# Mutating a minibinder against a Eubacteriales sporulation protein

The target is a sporulation protein from Eubacteriales.

Target sequence: MQLPFNHNSLYDVPDVTPDIKKSSSKITIHDNHIIYIENYKCIISCSDTRILVKTKKNTISINGICLKIEYYCPEELKISGNILYINYE

Starting binder sequence: NIMEEIIKKAIEILRDTIMEILKTIFKIANETGKPSKEFYENLEKLQDGYNDAFRSLKRMLREVIQQ

Predicted starting complex, target first:
């Protein structure tokens, strides 16, 4: 039996850089099904069709179908689903 | 070592708990309409507090491993 979330190996990730130099966010997209957001500030809203993520400089809107937050931690956010488009607001 | 295990467990508990809290908050917000500006400010502060705690635990873990 697998746990439904937090199976990500992020605990052995860190490339533990001091976070005092994190002024930008990085978005990584795997096909149209998985998106990782690094160095985000917070989640503003979350539904199965739209997730709003605040970063230092902008707000990222992820729009799609059956969106789900798979993993949440300060350094990395993982979202899965059917991603249709991404806006900066 | 025992301290490493304790800190790893604390991190897991913290992460699992915040995910459940956020899921509940967002579900209620979606069902009740558009929350106030104060609600979003407090939601951001909640996540800031979680992030600070998470980073503190990771720093503690890093120090223990370097021993």
């Amino acid at each position: 039996m697998q746990l439904p979330f937090n199976h990500n190996s992020l605990y052995d990730v860190p490339d533990v850089t001091p976070d005092i130099k994190k002024s930008s966010s990085k978005i990584t997209i795997h096909d149209n099904h998985i998106i990782y957001i690094e160095n985000y500030k917070c989640i503003i809203s979350c539904s199965d069709t739209r997730i709003l993520v605040k970063t230092k400089k902008n707000t990222i809107s992820i729009n799609g179908i059956c969106l789900k937050i798979e993993y949440y931690c300060p350094e990395e956010l993982k979202i899965s689903g059917n991603i249709l488009y991404i806006n900066y607001e | 070592n025992i301290m490493e295990e304790i800190i790893k467990k604390a991190i897991e508990i913290l992460r699992d708990t915040i995910m459940e809290i956020l899921k509940t908050i967002f579900k209620i917000a979606n069902e009740t309409g558009k929350p106030s500006k104060e609600f979003y400010e407090n939601l951001e502060k909640l996540q800031d507090g979680y992030n600070d705690a998470f980073r503190s635990l990771k720093r503690m873990l890093r120090e223990v491993i370097q021993q």

All structures and effects on binding described here are computed estimates, untested by experiment.

## Design 1

Would E44Q in the starting binder help or hurt the interaction with the target?

It is predicted to hurt. E44, on the binder's second helix, forms salt bridges with target K41 and K54 and rests against target C42. Glutamine keeps only the C42 contact. Since it has a similar shape but no charge, the lost attraction to the lysines is the likely cause. The starting sequence remains the working design.

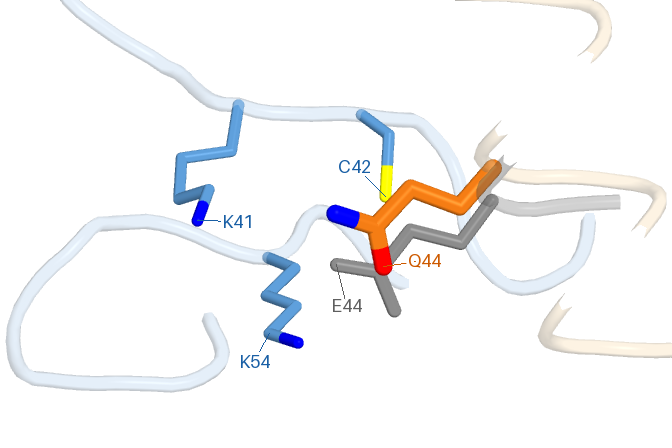
Binder mutation E44Q beside target K41, C42 and K54, with the old side chain gray, the new one orange and target residues blue. Here and below, any dashes link polar atoms that lie close in one sampled model; the text goes by what most predictions agree on, which may be fewer bonds.

## Design 2

Does I18T/E20H leave binding intact?

Yes, predicted binding is essentially untouched. On the binder's first helix, the smaller, more polar T18 still reaches target Y72. Binder E20 only grazes target F5, so little seems lost when histidine makes no lasting contact. Neither mutation is kept.

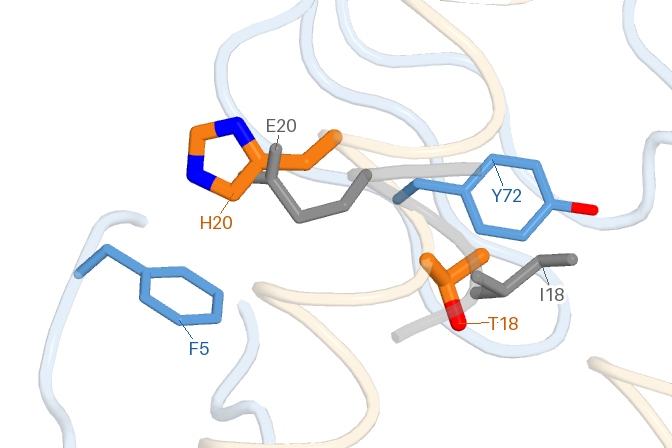
I18T/E20H with target F5 and Y72.

## Design 3

What does F54Y/R55Y mean for binding?

Predicted binding is enhanced. On the second helix, binder F54 lies against target C73 and P74, whereas tyrosine meets P74 and E75 and hydrogen-bonds to E75. Binder Y55 keeps the arginine's contact with target P74. A hydroxyl suits a carboxylate, and aromatic rings pack well on proline, so either mutation could contribute. Both enter the working design.

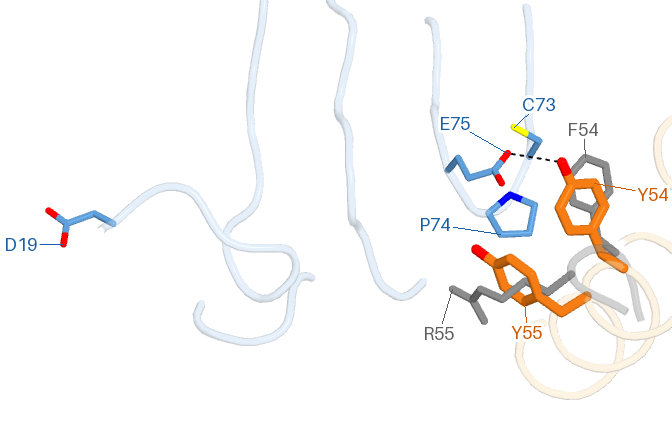
F54Y/R55Y with target D19, C73, P74 and E75.

## Design 4

Would F26M/E44Q/Y54A help or hurt?

It is predicted to hurt badly, and the binder cannot be placed reliably. In the working design, F26 covers target I43 through C46, E44 pairs with target K54, and Y54 hydrogen-bonds to target E75. Removing the rings and the charge probably weakens several patches at once, though their shares cannot be separated. The working design stands.

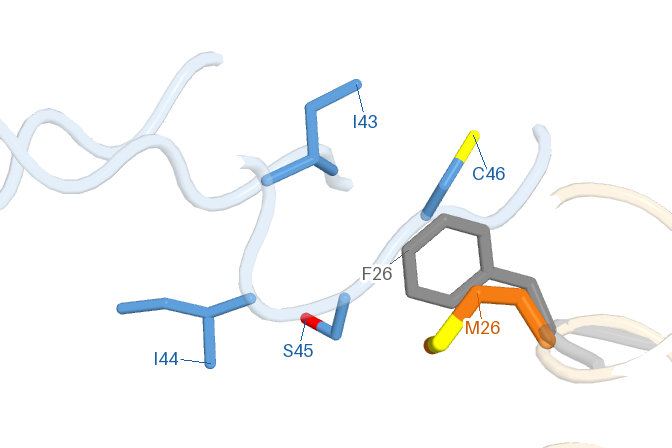
F26M, with the variant overlaid on the earlier pose, beside target I43, I44, S45 and C46.

## Design 5

Does binding survive R15H/Y54F?

Yes, it is modeled as about the same. Binder position 15, on the first helix, trades a hydrogen bond to target Y71 for one to the Y72 backbone, and touches target L10. Binder F54 loses the bond to target E75 but contacts L10, C73 and P74. Binder Y55 now bonds to E75, while binder M19 and R62 reach target Y71 and P14, respectively. These gains may offset the losses. The pair is not kept.

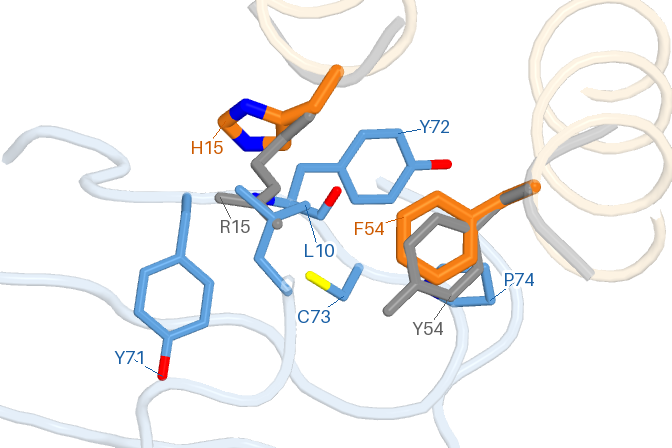
R15H/Y54F, with the old binder overlaid on the new pose, near target L10, Y71, Y72, C73 and P74.

## Design 6

What is the consequence of Y50M/N51L for binding?

Predicted binding is greatly reduced, with no dependable arrangement of the complex. In the working design's second helix, Y50 sits against target Y72 and P74, and N51 also meets P74. A flexible methionine may replace the ring poorly, or leucine may fit badly where the polar asparagine sits. Both mutations are dropped.

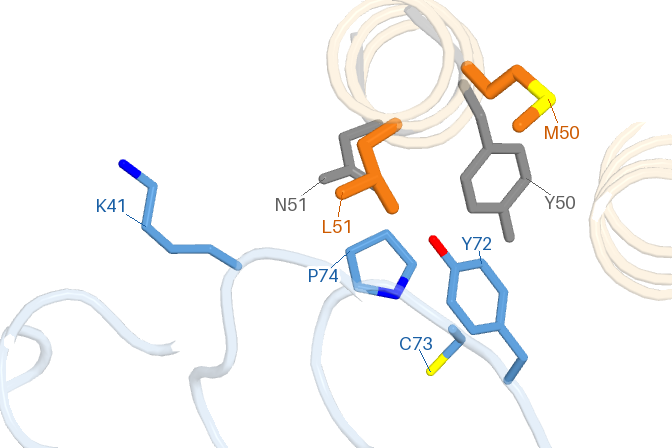
Y50M/N51L, overlaid on the earlier pose, with target K41, Y72, C73 and P74.

## Design 7

Would L22M strengthen or weaken the interaction?

Neither, really, according to the prediction. Leucine and methionine at this first-helix position both lean on target Y72, suggesting that either medium-sized hydrophobic side chain can serve. The working design keeps L22.

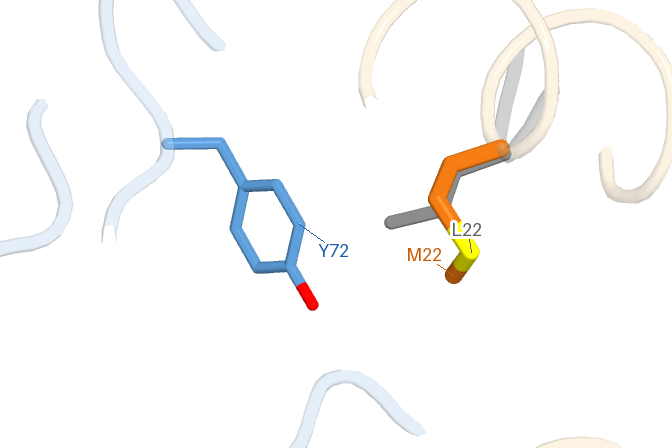
L22M beside target Y72.

## Design 8

Does I18M leave binding intact?

Yes, and predicted binding improves. Binder M18 contacts target Y72, as isoleucine does. Elsewhere, binder R15 gains contact with target C73, and binder Q47 loses its hydrogen bond to Y72. The longer, unbranched methionine may settle against the ring better than isoleucine or threonine, although the contacts alone do not establish why. M18 joins the working design.

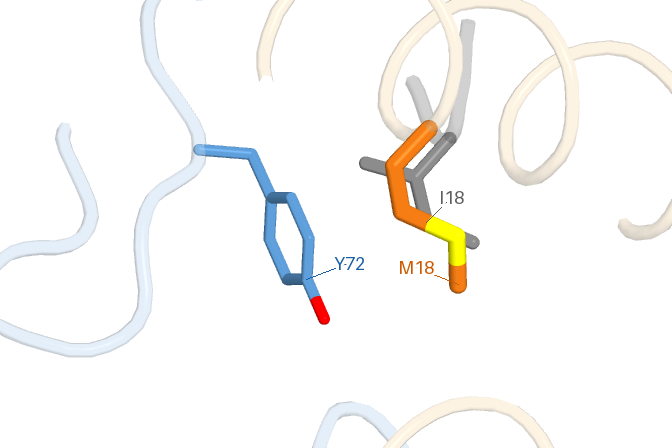
I18M beside target Y72.

## Design 9

How does Y54F/Y55R affect binding?

Predicted binding is reduced. With these starting residues restored, binder F54 keeps target P74 but loses E75, and R55 only brushes both. The salt bridge from binder K58 to target E75 also goes, as do binder Y50's contact with P74 and R15's bond to target Y71. New contacts from binder M19 and Q47 to target Y71 and Y72 apparently cannot make up for this. The tyrosines stay.

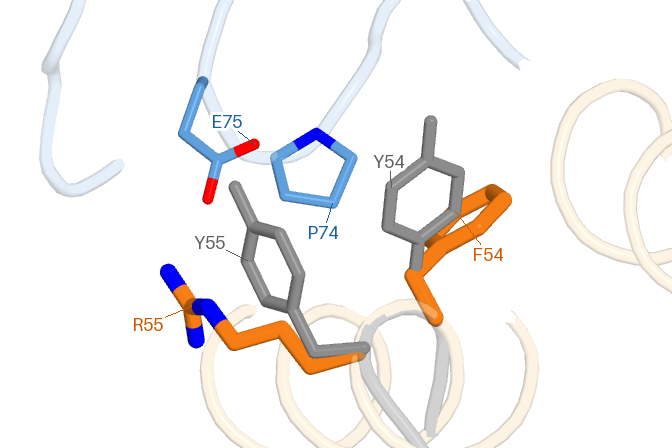
Y54F/Y55R, with the old binder overlaid on the new pose, near target P74 and E75.

## Design 10

Would M19L/Y50H help or hurt the interaction?

It is expected to help. On the first helix, binder L19 retains methionine's contacts with target I69 and Y72 but not E70. Binder H50 keeps a flat ring against target Y72 and P74. The more compact side chains may fit better, but no new contact explains the gain, and neither mutation is tested alone. Both are carried forward.

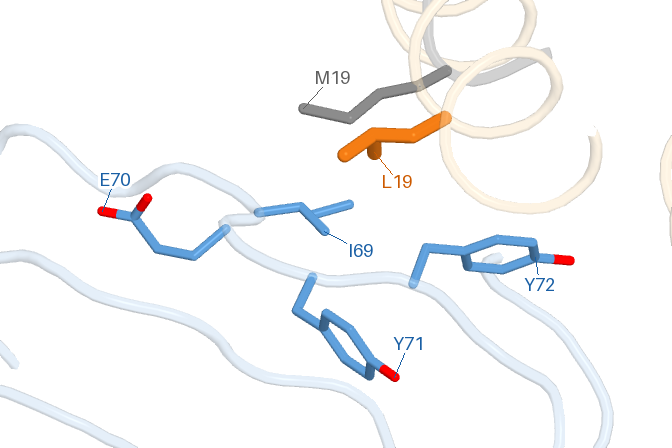
M19L with target I69, E70, Y71 and Y72.

## Design 11

Is binding preserved with T32S?

Yes, it is essentially unchanged in the prediction. Neither threonine nor serine at this position, late in the binder's first helix, holds a contact with the target, so losing a methyl group plausibly matters little. The working design keeps T32.

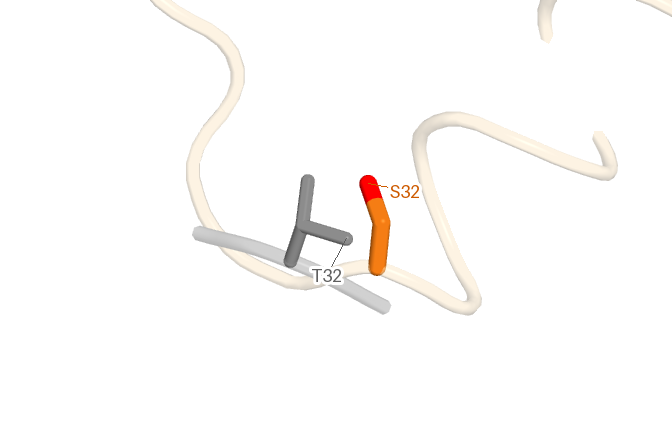
T32S, with no target residue close enough to draw.

## Design 12

What does T24I do to binding?

Computed binding is about the same. Binder position 24, on the first helix, has no persistent target contact with either residue, so the added hydrophobic surface seems to go unused. Binder F26 loses contact with target I44 at no evident cost. The mutation is set aside.

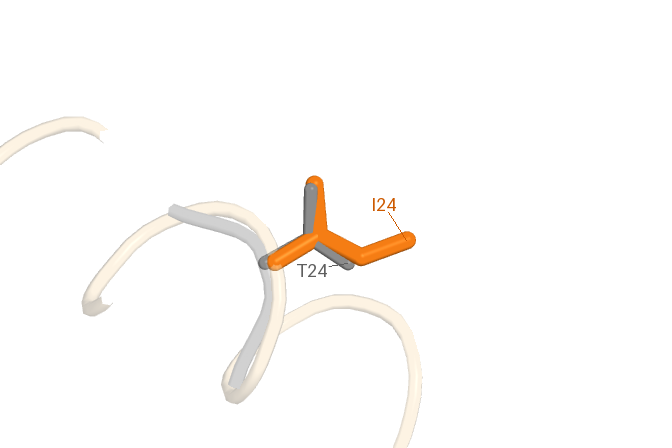
T24I, with no target residue near enough to show.

## Design 13

Would R15N/E20A/K23I help or hurt?

The prediction is that it helps. Binder N15 gives up arginine's hydrogen bond and packing with target Y71 but stays against Y72 and C73. Further along the first helix, A20 makes no steady contact, like the glutamate it replaces. Binder K23 skims target I69, and I23 skims both C46 and I69.

Binder L43 also gains contact with target I44, while binder E44 loses packing against target K54. Replacing long, charged side chains may let the helices seat better, but no single mutation can take the credit. All three enter the working design.

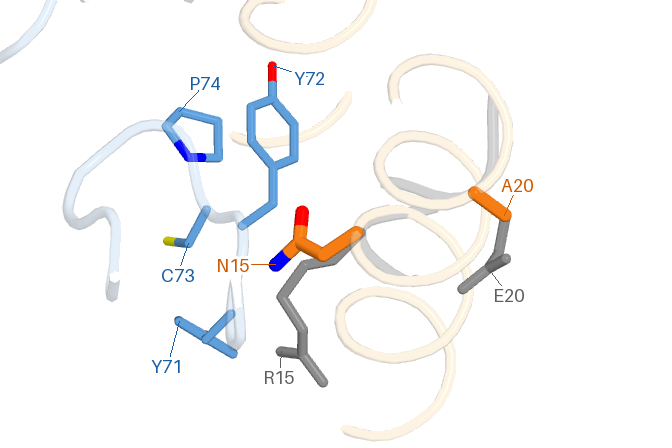
R15N/E20A with target Y71, Y72, C73 and P74.

## Design 14

Does F26Y/Y54F/K58Q leave binding intact?

No, predicted binding is severely impaired. Binder Y26 gains a hydrogen bond to the backbone of target I44 but leaves target I43, and binder L43 loses target I44. Binder F54 gives up target C73 and the hydrogen bond to E75, while Q58 cannot form lysine's salt bridge to that glutamate. Stripping E75 of polar partners is a plausible cause, though the hydroxyl on binder Y26 may also disturb packing. None is kept.

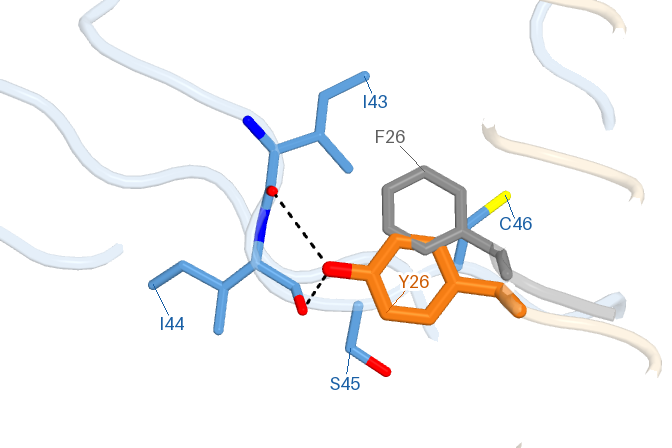
F26Y with target I43, I44, S45 and C46.

## Design 15

What is the effect of I23Y/Y55N on binding?

Predicted binding is roughly unaltered. Binder Y23 turns glancing contacts with target C46 and I69 into real packing and hydrogen-bonds to the I69 backbone. Binder N55 loses the tyrosine's hold on target P74 and E75. The binder shifts, and its H50 gains a hydrogen bond to target Y72. A gain at one site may cancel a loss at the other. The working design is unchanged.

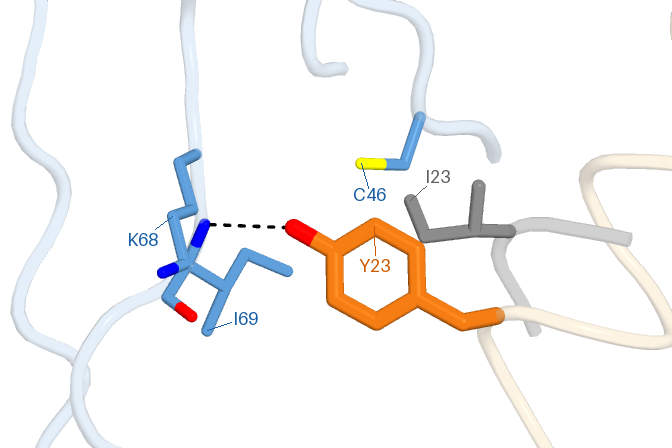
I23Y with target C46, K68 and I69.

## Design 16

Would N15D/Q47N/K58M help or hurt the interaction?

It is expected to hurt greatly, and no trustworthy placement emerges. In the working design, N15 contacts target Y72 and C73, Q47 hydrogen-bonds to the backbone of target I43, and K58 pairs with target E75. Aspartate adds a possibly unwelcome charge, asparagine may be too short to reach the backbone, and methionine cannot form a salt bridge. Any of these could contribute, and all are dropped.

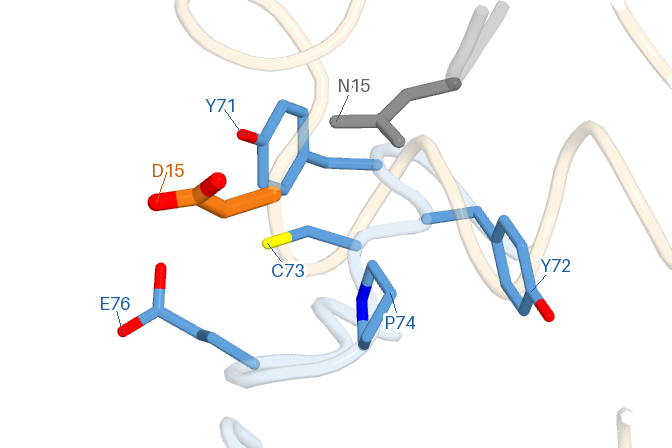
N15D, with the variant overlaid on the earlier pose, near target Y71, Y72, C73, P74 and E76.

## Design 17

Does binding hold up with N15W/F26Y?

No, predicted binding falls sharply, and the binder's position becomes uncertain. Tryptophan puts a large ring system where binder N15 meets target Y72 and C73, while tyrosine adds a hydroxyl to the ring covering target I43 through C46. Either could spoil the fit, and this pair cannot tell them apart. The working design stands.

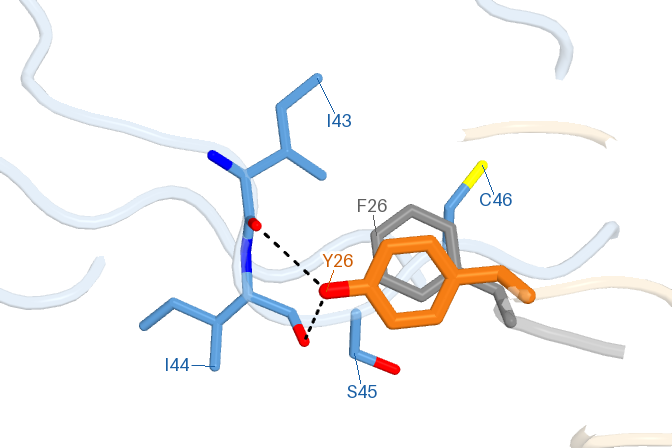
F26Y beside target I43, I44, S45 and C46.

## Design 18

What does N15W alone mean for binding?

Predicted binding is greatly reduced. Binder W15 contacts target C73 and P74 in place of Y72 and C73. Binder L43, Y54 and Y55 also lose packing against target I44, C73 and E75, respectively. Since arginine, histidine and asparagine are all accommodated here, the broad, rigid indole probably disturbs how the binder sits. N15W could therefore account for the loss in design 17 without F26Y. It is not kept.

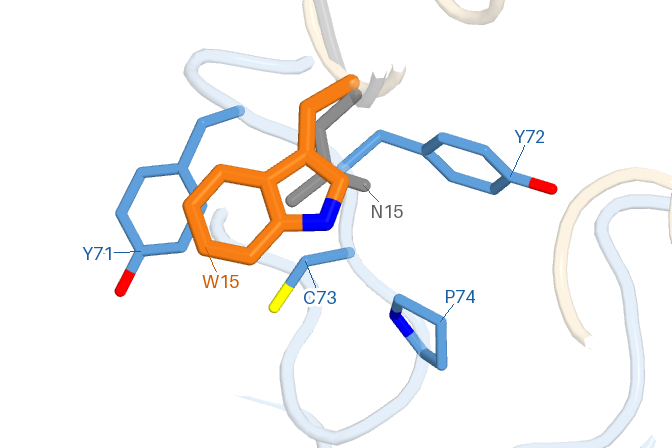
N15W with target Y71, Y72, C73 and P74.

## What the predictions favor

The best overall is design 13, which carries R15N/I18M/M19L/E20A/K23I/Y50H/F54Y/R55Y. It is predicted to bind far better than the starting binder, and its interface is modeled with confidence.

Final binder sequence: NIMEEIIKKAIEILNDTMLAILITIFKIANETGKPSKEFYENLEKLQDGHNDAYYSLKRMLREVIQQ

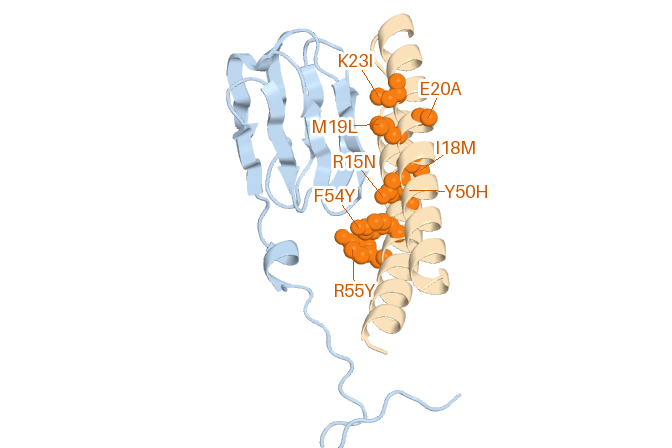
The whole final complex, with the target pale blue, the binder pale orange and side chains that differ from the start as orange spheres.

Around target Y72, the predictions favor hydrophobic side chains at binder positions 18, 19 and 22, with methionine preferred at 18 and either leucine or methionine at 22. Binder L19, H50 and N15 also suit this patch, although each arrives with other mutations.

Along target K41 through C46, they favor a negative charge at binder position 44, facing target K41 and K54. Binder F26, Y40 and L43 supply packing, while N30 and Q47 hydrogen-bond to the target backbone, though none of these is tested alone. At target P74 and E75, they favor binder Y54 and Y55 together, with N51 against the proline and K58 offering the glutamate a positive charge.

The clearest things to avoid in the binder are tryptophan at 15 and loss of the charge at 44. Combined mutations also argue for caution in replacing F26, shortening Q47, introducing Y50M/N51L or leaving target E75 without a polar partner.